# Editing a helical minibinder against the type III secretion needle protein

A lone tyrosine sat among the methionines and leucines of the site on the target, a bacterial type III secretion system needle protein. The binder, 76 residues long, laid two helices along this surface. Nothing was tested at the bench: all structures and effects on binding were computed.

Target sequence: MNIGNKAPGLDLGSMFQTGVNSIGDKGKELQARMENLMSQDQVSPEDMMQIQFEMGQYNAALEALSSVTKSMTDMLKSLSQRTG

Starting binder: SALVRLARRIIRNLARLAGALDELARAARRYSREAGRRGDRPRSAVLATVARQTDEKKAAVQEVGREVQPVLDELQ

## Round 1: arginine 9 to glutamate

Predicted binding worsened with binder arginine 9 changed to glutamate. This first-helix residue traded a hydrogen bond to target Gln17 for contact with target Met1. The lost bond or the new negative charge may have been responsible.

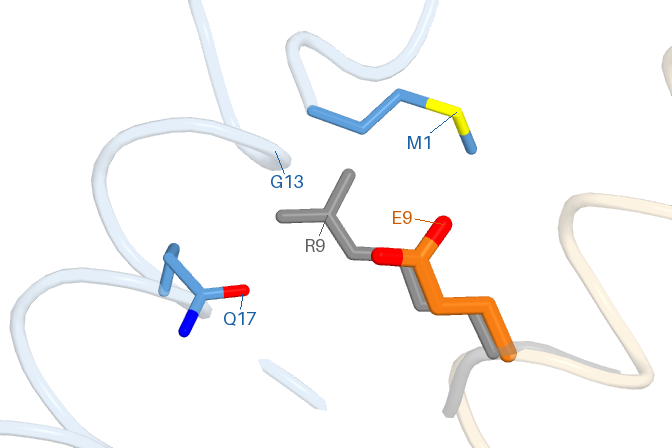
Arginine 9 to glutamate, with the old side chain gray, the new one orange, and target Met1, Gly13 and Gln17 blue. Each close-up shows one of several predicted models, with close polar atoms joined by dashes; the description keeps to bonds found in a majority of the models.

## Round 2: tyrosine 31 to aspartate

Tyrosine 31 to aspartate on the binder sent computed binding far below the running best. The ring had rested against target Met34, Glu35 and Met38, whereas aspartate reached only Met38. The pose shifted, and binder Leu3 left target Leu76 and Leu79. A short, charged group was probably poor cover for the methionines.

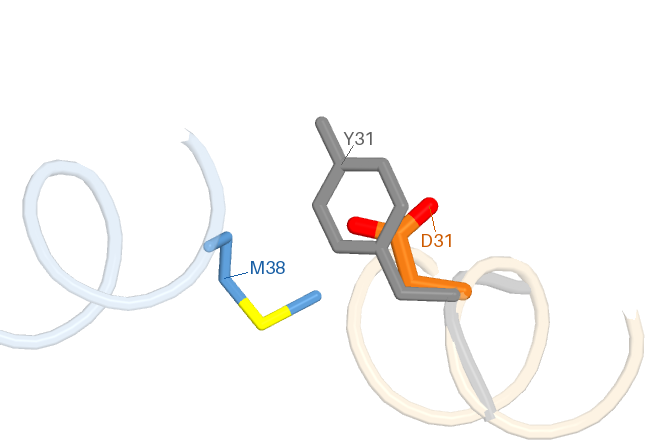
Tyrosine 31 to aspartate beside target Met38, with the old binder laid onto the new pose.

## Round 3: leucine 24 to phenylalanine

Relative to the running best, leucine 24 to phenylalanine was predicted to strongly disfavor complex formation. From the first helix, leucine had met target Gln31, Met34 and Tyr58. Phenylalanine met target Met34, Leu37, Met38, Ile51 and Met55 in a different pose, suggesting that the original arrangement could not house the ring.

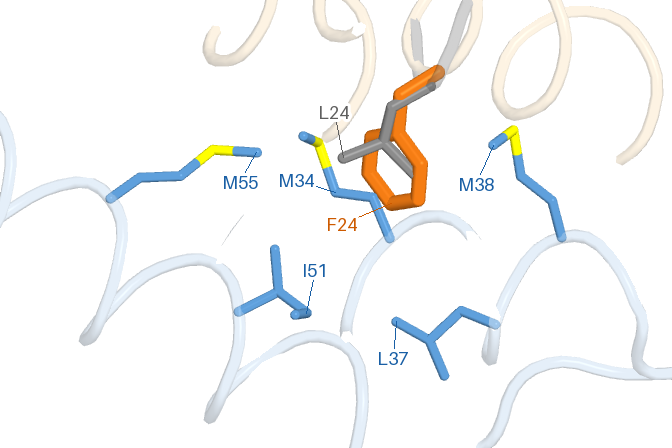
Leucine 24 to phenylalanine among target Met34, Leu37, Met38, Ile51 and Met55, with the old binder laid onto the new pose.

## Round 4: valine 46 to tyrosine

With valine 46 changed to tyrosine, modelled binding weakened greatly. Valine, on the binder's second helix, had leaned on target Met48. Tyrosine may have been too bulky, but the variant could not be placed reliably, so its contacts were unknown.

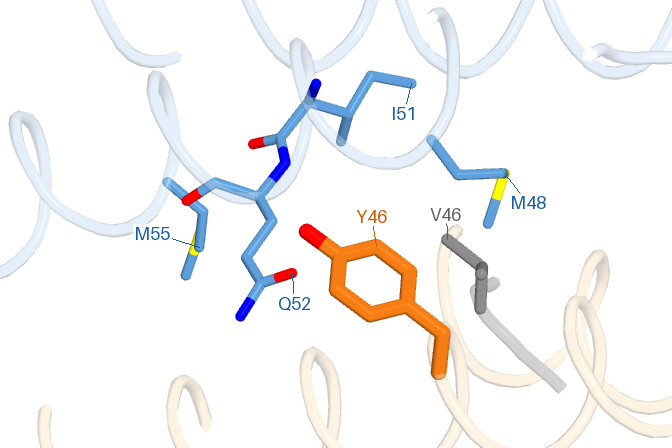
Valine 46 to tyrosine near target Met48, Ile51, Gln52 and Met55.

## Round 5: alanine 20 to glutamate

Predicted binding improved with alanine 20 changed to glutamate, and this variant replaced the starting binder as the running best. Neither side chain at this first-helix position touched the target consistently, so contacts did not explain the gain.

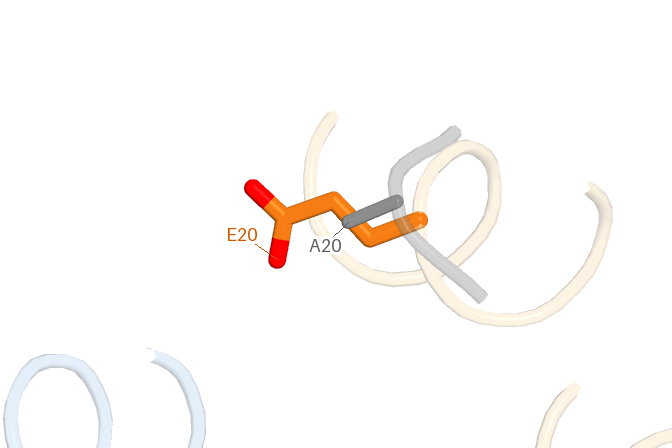
Alanine 20 to glutamate, with no target residue close enough to draw.

## Round 6: threonine 54 to tyrosine

Threonine 54 to tyrosine on the binder's second helix brought computed binding sharply down from the running best. Threonine had only grazed target Met55, while tyrosine reached target Leu30 and Tyr58. However, binder Leu21 lost target Leu62, and binder Arg43 and Leu47 stopped packing against target Leu37. The rigid ring may have disturbed the surrounding fit.

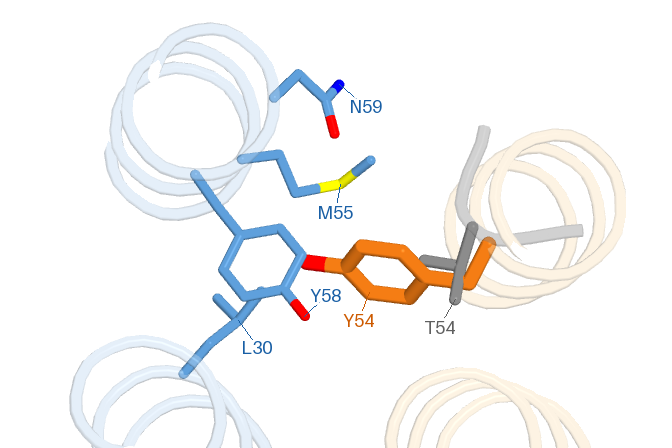
Threonine 54 to tyrosine beside target Leu30, Met55, Tyr58 and Asn59.

## Round 7: threonine 54 to methionine

Threonine 54 to methionine seemed to leave predicted complex formation about level with the running best, and threonine stayed. Methionine also reached target Leu30 and Tyr58, without the losses elsewhere. Its flexibility probably let it fit where tyrosine could not, though the added contacts brought no evident benefit.

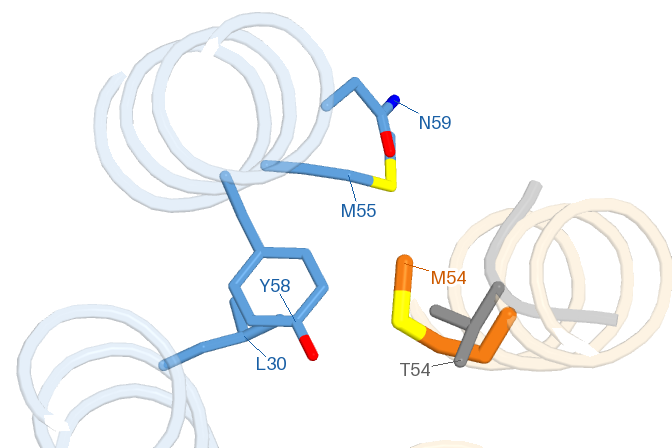
Threonine 54 to methionine beside target Leu30, Met55, Tyr58 and Asn59.

## Round 8: leucine 24 to threonine

With leucine 24 changed to threonine, expected binding weakened. Leucine's packing against target Gln31, Met34 and Tyr58 gave way to glancing contact with Leu30 and Met34, and binder Gln53 lost its hydrogen bond to target Asn59. Threonine was probably too small and polar for the space.

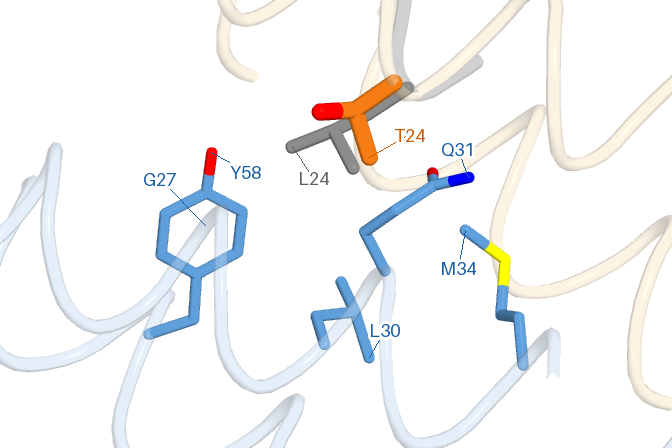
Leucine 24 to threonine among target Gly27, Leu30, Gln31, Met34 and Tyr58.

## Round 9: arginine 9 to histidine

Predicted binding held with arginine 9 changed to histidine, and the edit was not kept. In the running best, arginine no longer had a consistent partner. Histidine touched target Met1 and Phe16 and hydrogen-bonded to Gln17. That these contacts made little difference suggested that glutamate's penalty had come more from its charge.

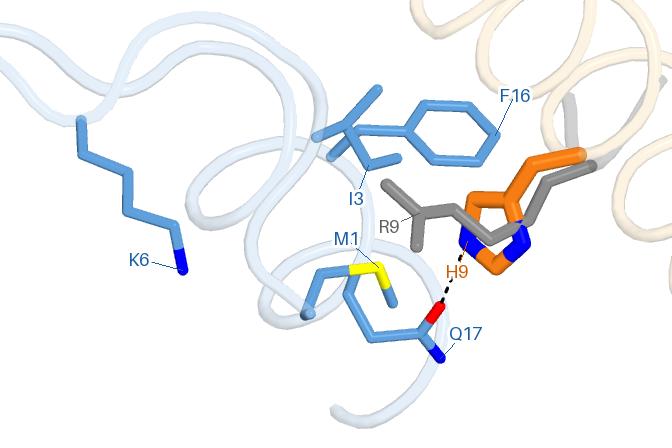
Arginine 9 to histidine near target Met1, Ile3, Lys6, Phe16 and Gln17.

## Round 10: arginine 43 to phenylalanine

Arginine 43 to phenylalanine on the binder raised computed binding above the running best and was carried forward with Glu20. Early in the second helix, arginine had hydrogen-bonded to the target backbone at Leu37, Gln40 and Asp41 while lying against Leu37, Met38 and Val43. Phenylalanine gave up the bonds, kept the packing and added target Met48.

A ring probably suited this nonpolar cluster better than a charged group, which is costly to remove from water. Farther off, binder Leu6, Arg9 and Asn13 gained contacts with target Leu12, Gly13 and Gln17, respectively.

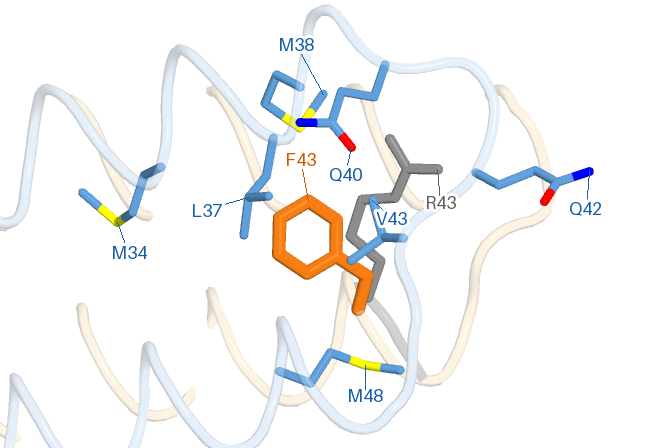
Arginine 43 to phenylalanine among target Leu37, Met38, Gln40, Val43 and Met48.

## Round 11: leucine 17 to alanine

Relative to the running best, leucine 17 to alanine was predicted to disfavor complex formation. Leucine had bridged target Ile23 and Leu62 from the first helix, and alanine made no lasting contact. The loss of this hydrophobic bridge was the likely cause.

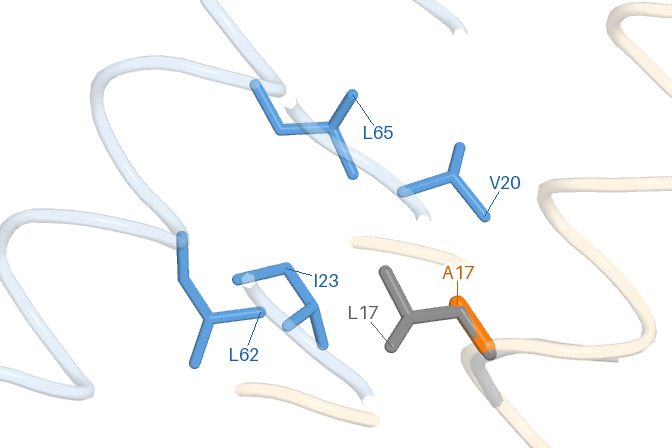
Leucine 17 to alanine near target Val20, Ile23, Leu62 and Leu65.

## Round 12: alanine 7 to methionine

With alanine 7 changed to methionine, modelled binding weakened. Methionine settled against target Leu76, which alanine had merely brushed, but binder Leu3 and Leu75 lost target Leu79 and Ser80, respectively. The longer side chain may have nudged both ends of the binder away.

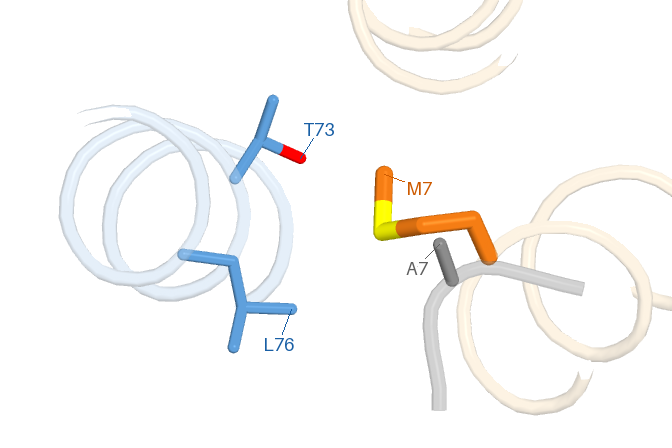
Alanine 7 to methionine beside target Thr73 and Leu76.

## Round 13: phenylalanine 43 to aspartate

Predicted binding worsened greatly with binder phenylalanine 43 changed to aspartate. Aspartate retained target Val43 and Met48 but lost Leu37 and Met38, and the distant contacts gained in round 10 disappeared. Short reach and a charge amid nonpolar residues probably both contributed.

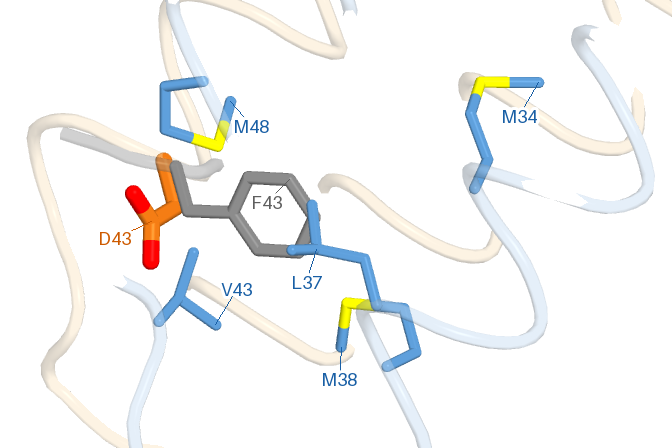
Phenylalanine 43 to aspartate among target Met34, Leu37, Met38, Val43 and Met48.

## Round 14: alanine 35 to leucine

Alanine 35 to leucine on the binder's first helix left computed binding far below the running best. Both side chains touched target Met38, but with leucine present, binder Phe43 no longer did. Leucine may have crowded a methionine shared by several binder residues.

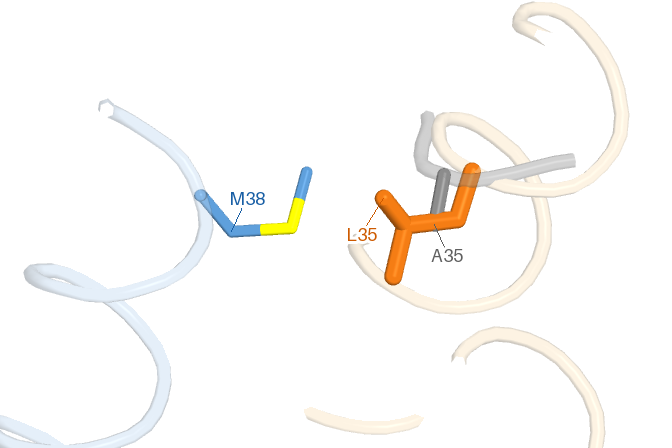
Alanine 35 to leucine beside target Met38.

## Round 15: leucine 24 to isoleucine

Compared with the running best, leucine 24 to isoleucine seemed to disfavor the modelled complex. The side chain kept target Tyr58 but exchanged target Gln31 for Gly27, and the distant contacts from round 10 were lost. Since the two residues are isomers, the difference pointed to shape, perhaps isoleucine's branch next to the backbone.

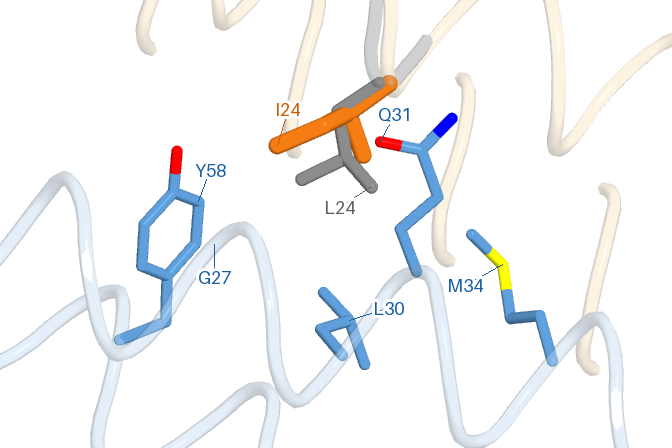
Leucine 24 to isoleucine among target Gly27, Leu30, Gln31, Met34 and Tyr58.

## Round 16: phenylalanine 43 to valine

With binder phenylalanine 43 changed to valine, expected binding weakened. Like aspartate, valine reached target Val43 and Met48 but missed Leu37 and Met38. Its milder penalty suggested that nonpolar character helped, while spanning the cluster took a larger side chain.

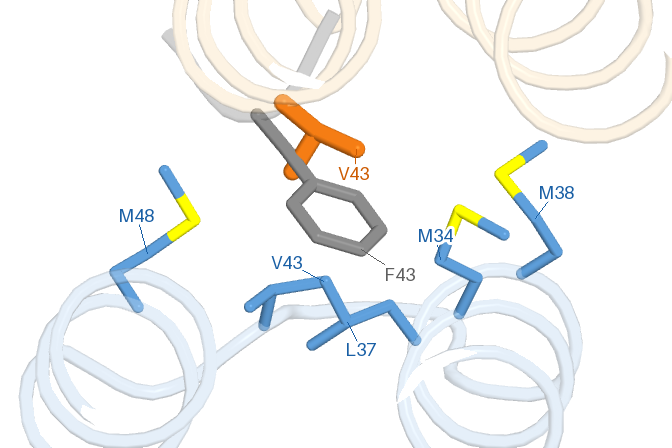
Phenylalanine 43 to valine among target Met34, Leu37, Met38, Val43 and Met48.

## Round 17: valine 71 to isoleucine

Predicted binding worsened with valine 71 changed to isoleucine. Late in the second helix, both side chains lay against target Leu76 and Lys77, so local contacts offered no explanation. Binder Leu17 and Leu21 lost target Leu62, hinting that the extra bulk altered the fit farther along.

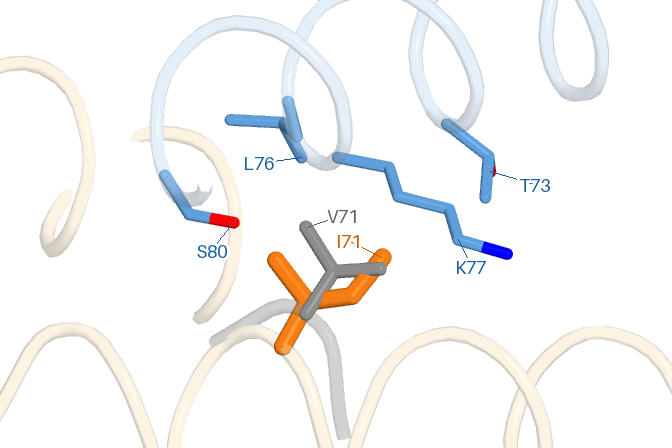
Valine 71 to isoleucine near target Thr73, Leu76, Lys77 and Ser80.

## The final design and what the predictions favored

The overall best came from round 10 and carried two edits, alanine 20 to glutamate and arginine 43 to phenylalanine. It was predicted to bind far better than the start, with a confidently modelled interface.

Final binder: SALVRLARRIIRNLARLAGELDELARAARRYSREAGRRGDRPFSAVLATVARQTDEKKAAVQEVGREVQPVLDELQ

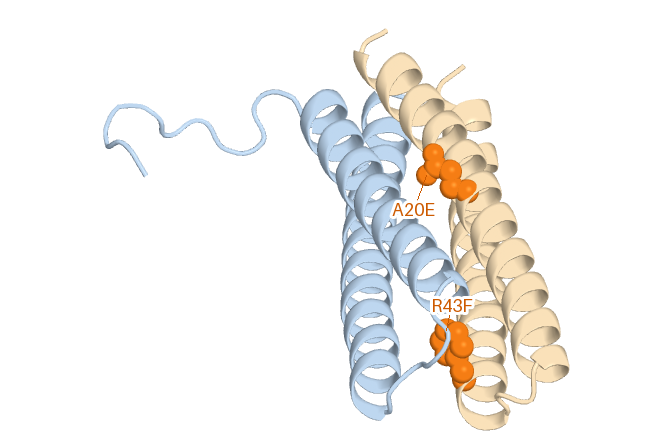
The final complex, with the target pale blue, the binder pale orange, and binder Glu20 and Phe43 as orange spheres.

The predictions favored a long, closely fitted hydrophobic face. At one end they preferred aromatic rings, with binder Tyr31 over target Met34 and Met38, and binder Phe43 across target Leu37, Met38, Val43 and Met48. In the middle they preferred leucines, with binder Leu17 on target Ile23 and Leu62, and binder Leu24 on target Gln31 and Tyr58. Glutamate was favored over alanine at binder position 20, for no visible reason. Polar links, including a salt bridge from binder Lys57 to target Glu63, accompanied this face but were not tested directly.

The predictions argued against added bulk at binder positions 7, 35, 46 and 71, rings at 24 and 54, shorter side chains at 17, 24 and 43, and negative charge at 9, 31 and 43. Even isoleucine in place of binder Leu24 was disfavored, so side-chain shape appeared to matter along with hydrophobicity.